Reading a nanobody interface with a DUF1934 protein

The starting design is a nanobody (VHH) that sits across several strands and loops of its target, a DUF1934 domain-containing protein from Bacillota.

Target: MTQFIVLKDKISDQKIYEGEGTISFEGKEKKKIAFHDKQASYIYKLYKDHCEIISESEMKVCLSLYPCQKGAGTIETPFGVIDVTTQTQKYEISEYLIELAYTLSLQGDEQLFHFGLELIEKE

Starting design: EVQLVESGGGLVQPGRSLTLSCAASGFTRDIYKMGWYRQAPGKQRELVAAITNVDTYYADSVKGRFTISRDNAKNSIYLQMNSLRPEDTALYYCAALVIRYRKVYWGQGTQVTVSS

Computed backbone of the complex, before any changes:
């Protein structure tokens, strides 16, 4: 199933992706959203109690986000693999919007992220 | 966007020293890690040294001879290369890792040639 998808960085107010995306289901409780352009690929896996975000470009980022507890992740880079922990401040998932705000804790640094993924209905 | 400009390469005799420089411009506030790669003819690119706010890294082949340093005011990193050997001959690339944009930025490279 395909839908029009907009991924926006809500901190910078910039669109990261705008175009077609693939929606698939694995049973009742797993929704997968996949999209890509020439620069990167993105996968959102939505589970009942958490989600996983996988993006791949010049680095591969795999994050687990939980609404009420810390999660984990990895960032594969040309400089090696960085293990991270996640802490989610905003976790809103609906039929048309996935909005996630979270902090990644890296060795010696913390970085705040805020993304909105809009699923736009096609007629 | 981040731009990286390397300088300081050249031809030197074995046992001598060189200092490489890499100046970063553009969105430099988002750089998490910077470092130096090198690529000799017919070989794969290898990480030589890297620096963050808290750590440094050195490949085993350069430990004790090379020192990476950083000048935050100039948004620049440096590679002090002492006791150079012919096997250090390579094209040296500056690289910057920006986790927020999921990107690695590369310079054009500066040639270091160690020969008698």
């Amino acid at each position: 199933m395909t839908q029009f998808i907009v991924l926006k960085d809500k901190i910078s107010d910039q669109k990261i992706y705008e175009g077609e995306g693939t929606i698939s289901f694995e049973g009742k409780e797993k929704k997968k959203i996949a999209f890509h352009d020439k620069q990167a690929s993105y996968i959102y896996k939505l589970y009942k109690d958490h989600c996983e975000i996988i993006s791949e470009s010049e680095m591969k980022v795999c994050l687990s986000l939980y609404p009420c507890q810390k999660g984990a992740g990895t960032i594969e880079t040309p400089f090696g693999v960085i293990d991270v922990t996640t802490q989610t401040q905003k976790y809103e998932i609906s039929e048309y919007l996935i909005e996630l705000a979270y902090t990644l804790s890296l060795q010696g640094d913390e970085q705040l992220f805020h993304f909105g993924l809009e699923l736009i209905e096609k007629e | 966007e981040v731009q990286l400009v390397e300088s300081g390469g050249g031809l030197v005799q074995p046992g001598r020293s060189l200092t490489l420089s890499c100046a970063a411009s553009g969105f430099t506030r988002d750089i998490y890690k910077m470092g130096w790669y090198r690529q000799a003819p017919g070989k794969q690119r290898e990480l030589v040294a890297a620096i963050t706010n808290v750590d440094t890294y050195y490949a085993d082949s350069v430990k004790g001879r090379f020192t990476i340093s950083r000048d935050n005011a100039k948004n620049s990193i440096y590679l002090q290369m002492n006791s150079l050997r012919p096997e250090d001959t390579a094209l040296y690339y500056c690289a910057a890792l920006v986790i927020r944009y999921r990107k690695v930025y590369w310079g054009q490279g500066t040639q270091v040639t160690v020969s008698s």

Numbering runs sequentially along each chain, not by an antibody scheme. Every structure and outcome here is computed rather than measured.

The binder surrounds F79, in a target loop, with K33, Y37, L47, A50, A95 and L97, while its Y37, V104 and W106 meet the neighbouring target P78. In CDR1, Y32 rests against target I82, L106 and D109. In CDR3, I99 touches target I75 and L106, and R100 and R102 add hydrogen bonds. This design is the first running best, and each mutant is built from and compared with the running best of the moment.

The R100S form of the binder is predicted to grip the target far less tightly. Arginine hydrogen-bonds to the backbone of target L112 and leans on target F113. Serine keeps only the F113 contact, probably being too short to reach a polar partner. Binder Y32 also loses its hydrogen bond to the target Q107 backbone.

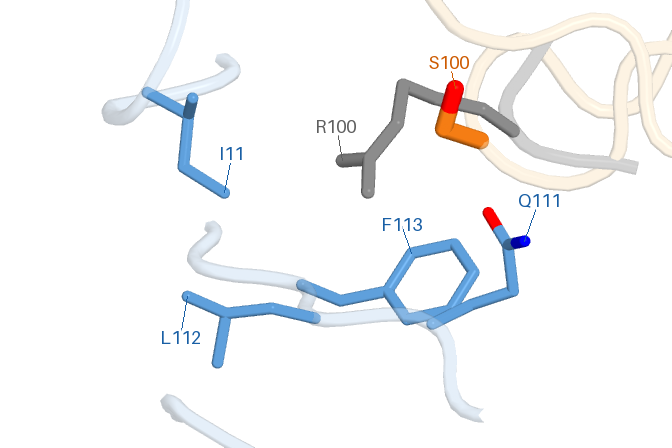
R100S near target I11, Q111, L112 and F113, with the old side chain gray, the new one orange and target residues blue. Dashes in these pictures mark polar contacts in a single prediction; the description keeps to bonds found in a majority of the models.

The short version for G35N: much worse predicted binding. This CDR1 glycine only grazes target F79, and asparagine makes fuller contact. However, binder K33 loses that ring and binder Y37 loses its hydrogen bond to the target P78 backbone, suggesting that glycine leaves room the loop needs.

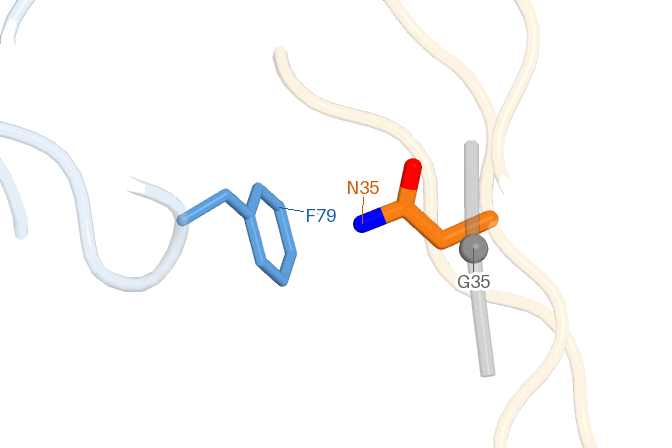
G35N beside target F79.

Assuming the binder acquires R102M, the complex is expected to be more stable. Arginine hydrogen-bonds to target S55 and, through its backbone, target S57. Methionine gives up these bonds, keeps contact with target V61 and adds target M59, I75 and F113, a hydrophobic patch that plausibly prefers a flexible, uncharged chain. Binder R100 trades its bond to target L112 for a salt bridge with target D9. This mutant becomes the running best.

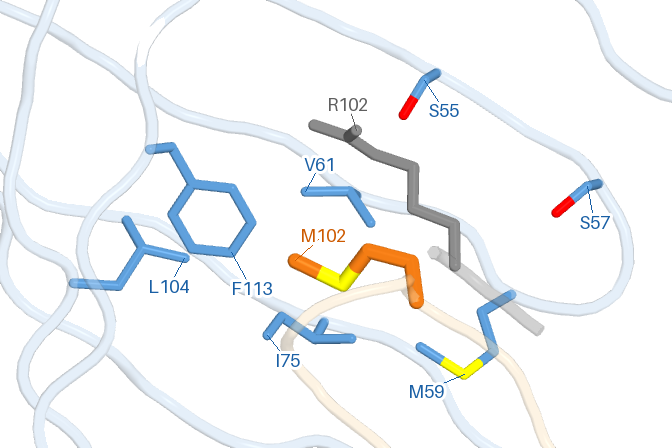
R102M among target S55, S57, M59, V61, I75 and F113.

The K33S+R100Q+V104Y form is predicted to hold the target much more loosely. Serine nearly lets go of target F79, glutamine replaces the bridge to target D9 with hydrogen bonds to target Q111 and L112, and tyrosine meets target E58 where valine covered M59 and P78. The whole binder shifts, and no single edit can be blamed.

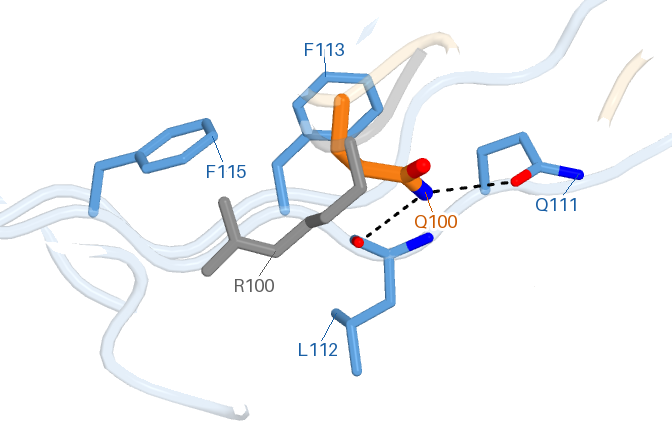
R100Q near target Q111, L112 and F113, with the old binder laid onto the new pose.

For Y32N+K33V+M102R, the expected result is worse binding. Asparagine retains little of tyrosine's contact with target I82, L106 and D109, while valine still touches target F79. The restored arginine leaves the hydrophobic patch and makes only a backbone hydrogen bond to target S57. Either loss of packing could contribute.

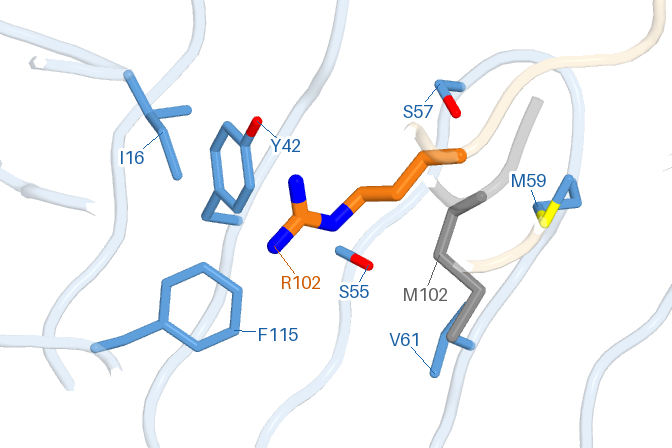
M102R near target S55, S57, M59 and V61.

If the binder takes on A50I, the modelled complex is less stable. Both side chains at this CDR2 position touch target F79, but with isoleucine, binder L47 loses that ring and binder V54 and D55 lose target Q107. The branched chain probably crowds an already filled space.

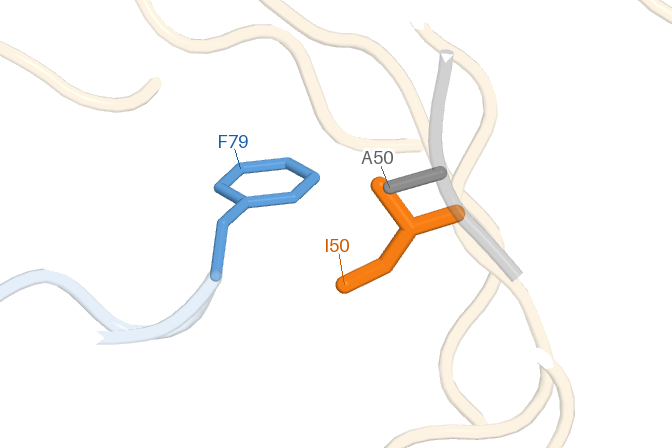
A50I beside target F79.

The R100L form is computed to have a far weaker grip. Arginine pairs with target D9 and lies against target I11, and leucine has no charge for that pairing. The mutant cannot be placed reliably on the target, so its new contacts are unknown.

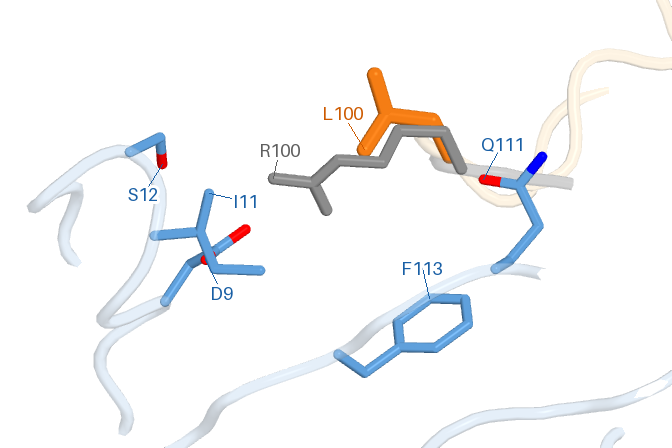
R100L laid onto the earlier design's pose, near target D9, I11 and F113.

In short, V104K is predicted to mean much worse binding. This CDR3 valine covers target M59 and P78, whereas lysine makes only a backbone hydrogen bond to target E58, with no salt bridge. The binder shifts, and its Y37 comes away from target P78. A compact nonpolar side chain seems to suit this spot, despite the nearby acid.

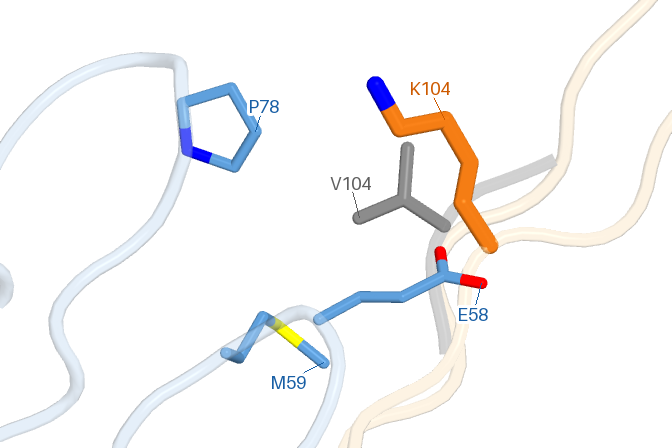
V104K near target E58, M59 and P78.

With R100Q alone, the complex is predicted to be less stable. Glutamine gives up target D9 and I11 but hydrogen-bonds to the target L112 backbone. A long polar chain may partly stand in for arginine, though it cannot supply the charge.

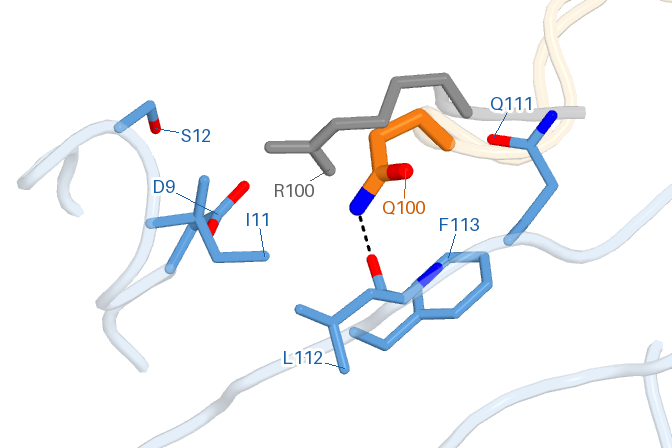
R100Q near target D9, I11, L112 and F113.

The D55S form is expected to grip the target about as tightly as the running best. The CDR2 aspartate hydrogen-bonds to target Q107, which serine only brushes, and binder W106 loses a hydrogen bond to target E58. Neither bond appears to contribute much, perhaps because water serves these groups equally well.

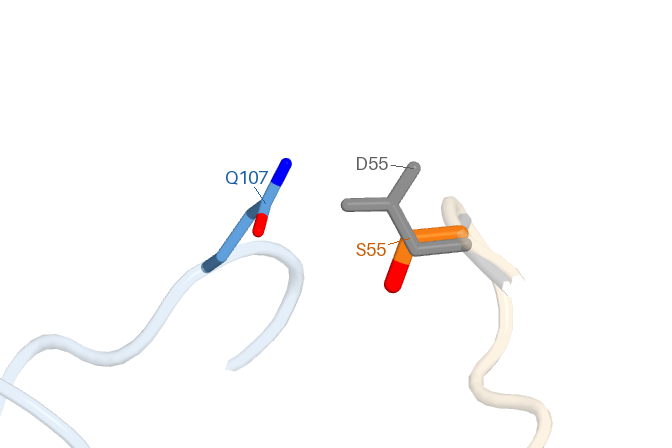
D55S beside target Q107.

The short version for K33N: binding is predicted to be weaker. Lysine lies against target F79, which the shorter asparagine scarcely reaches, and the adjacent binder Y32 loses contacts with target Q107 and D109. Lysine's long hydrocarbon stem is probably its useful part here.

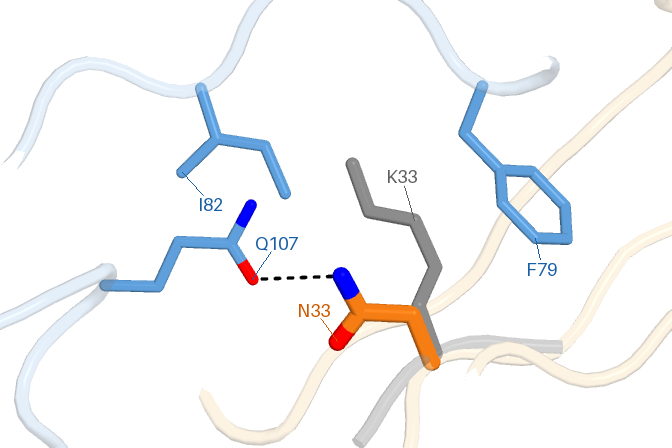
K33N near target F79, I82 and Q107.

Should the binder acquire L97G, the complex is expected to lose stability. This CDR3 leucine spans target M59, T77 and F79, and glycine leaves only glancing contact. Binder Y32 picks up target M59 and T77 but gives up contacts with target Q107 and D109, apparently an incomplete repair of the gap.

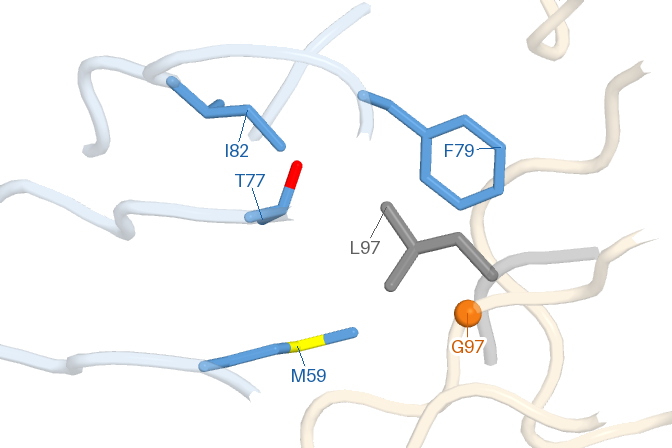
L97G among target M59, T77, F79 and I82.

The K33Y+I99M+R100L form is predicted to bind far less tightly. The original residues engage target F79, target L106 and Q111, and target D9 and I11, respectively. No dependable arrangement emerges for their replacements. R100L is very damaging alone, so this says little about the other two edits.

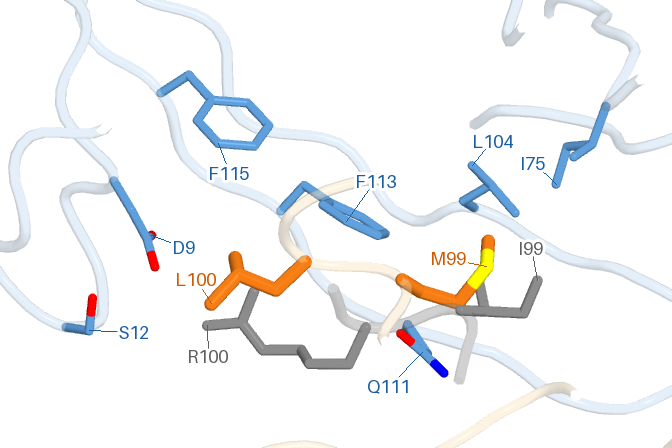
I99M+R100L near target D9, I75, Q111 and F113.

For Y32I+L97Y+R100W, much worse binding is expected. The edits replace two broadly packed residues, binder Y32 and L97, and remove the charge facing target D9. The mutant's position is too uncertain for new contacts to explain the result.

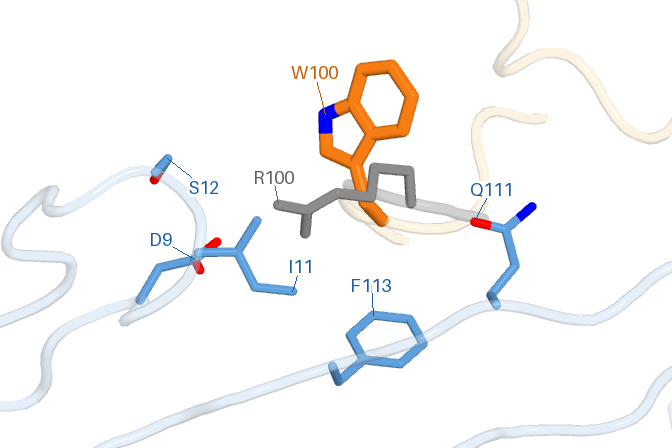
R100W laid onto the earlier design's pose, near target D9, I11 and F113.

Given A96V+I99L+R100G, the modelled complex is far less stable. Valine, like alanine, only skims target F79, and leucine keeps isoleucine's contacts with target L106 and Q111. Glycine abandons target D9 and I11. That loss fits the other mutants at binder position 100, although the edit is not isolated here.

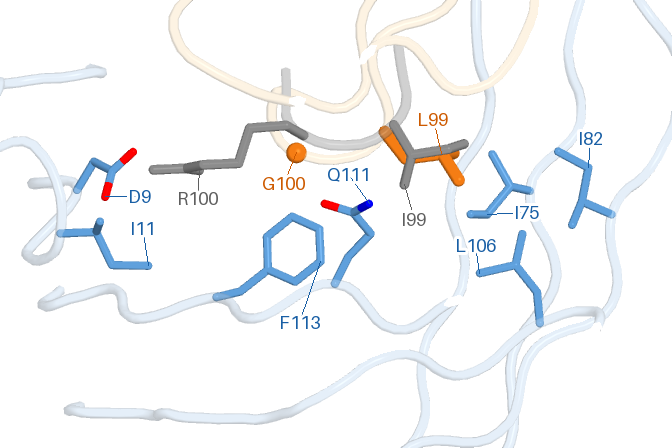
I99L+R100G near target D9, I11, L106, Q111 and F113.

The D30K form is predicted to grip the target more tightly. The CDR1 aspartate has no lasting target contact, whereas lysine lies against target D109 and forms a salt bridge with it. Reversing the charge plausibly turns an idle position into an attractive one. Binder I99 also gains target F113, and binder R100 gains target Q111. This mutant becomes the running best.

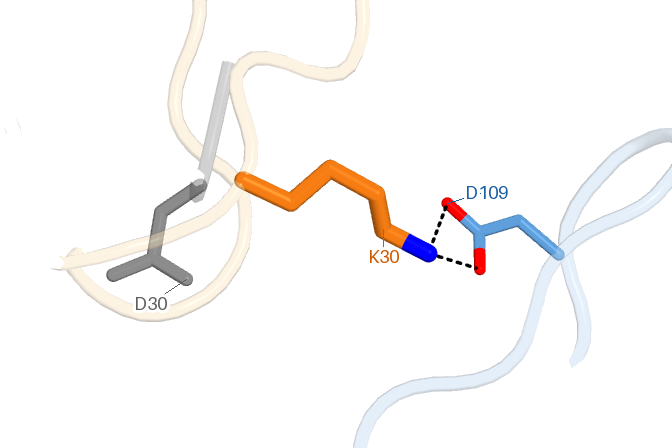
D30K beside target D109.

The short version for K33M+N53K+D55S: better predicted binding. Methionine keeps lysine's contact with target F79 without its charge. In CDR2, the new lysine just reaches target G108, where asparagine had no steady partner, and serine again gives up the hydrogen bond to target Q107. These contacts do not clearly explain the gain or assign it to one edit. All three are carried forward.

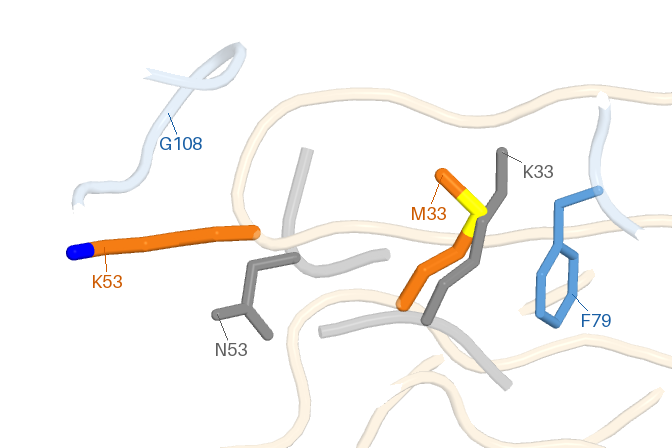
K33M+N53K near target F79 and G108.

The best design overall carries D30K+K33M+N53K+D55S+R102M and is predicted to bind far better than the start, with a confidently modelled interface.

Final design: EVQLVESGGGLVQPGRSLTLSCAASGFTRKIYMMGWYRQAPGKQRELVAAITKVSTYYADSVKGRFTISRDNAKNSIYLQMNSLRPEDTALYYCAALVIRYMKVYWGQGTQVTVSS

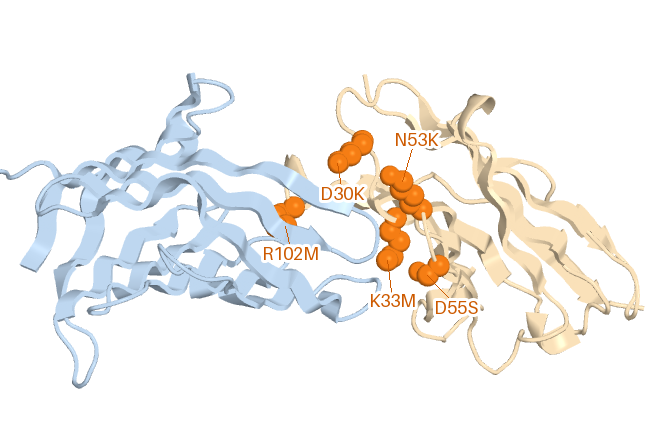
The final complex, with the target pale blue, the binder pale orange and side chains that differ from the start as orange spheres.

The predictions favor a binder that encloses target P78 and F79 without crowding them. On the binder, that means small residues at G35 and A50, nonpolar packing from L47, L97 and V104, aromatic Y37 and W106, and a long chain such as methionine or lysine at 33. They also favor methionine at binder 102 against target M59, V61, I75 and F113, with binder Y32 and I99 covering target L106.

Positive charge is favored where it reaches an acid: binder K30 at target D109, and binder R100, which no tested replacement matches, at target D9. The hydrogen bond from binder D55 appears dispensable. The binder edits to avoid are added bulk at 35 or 50, short side chains at 33 or 97, positive charge at 102 or 104, and loss of the arginine at 100.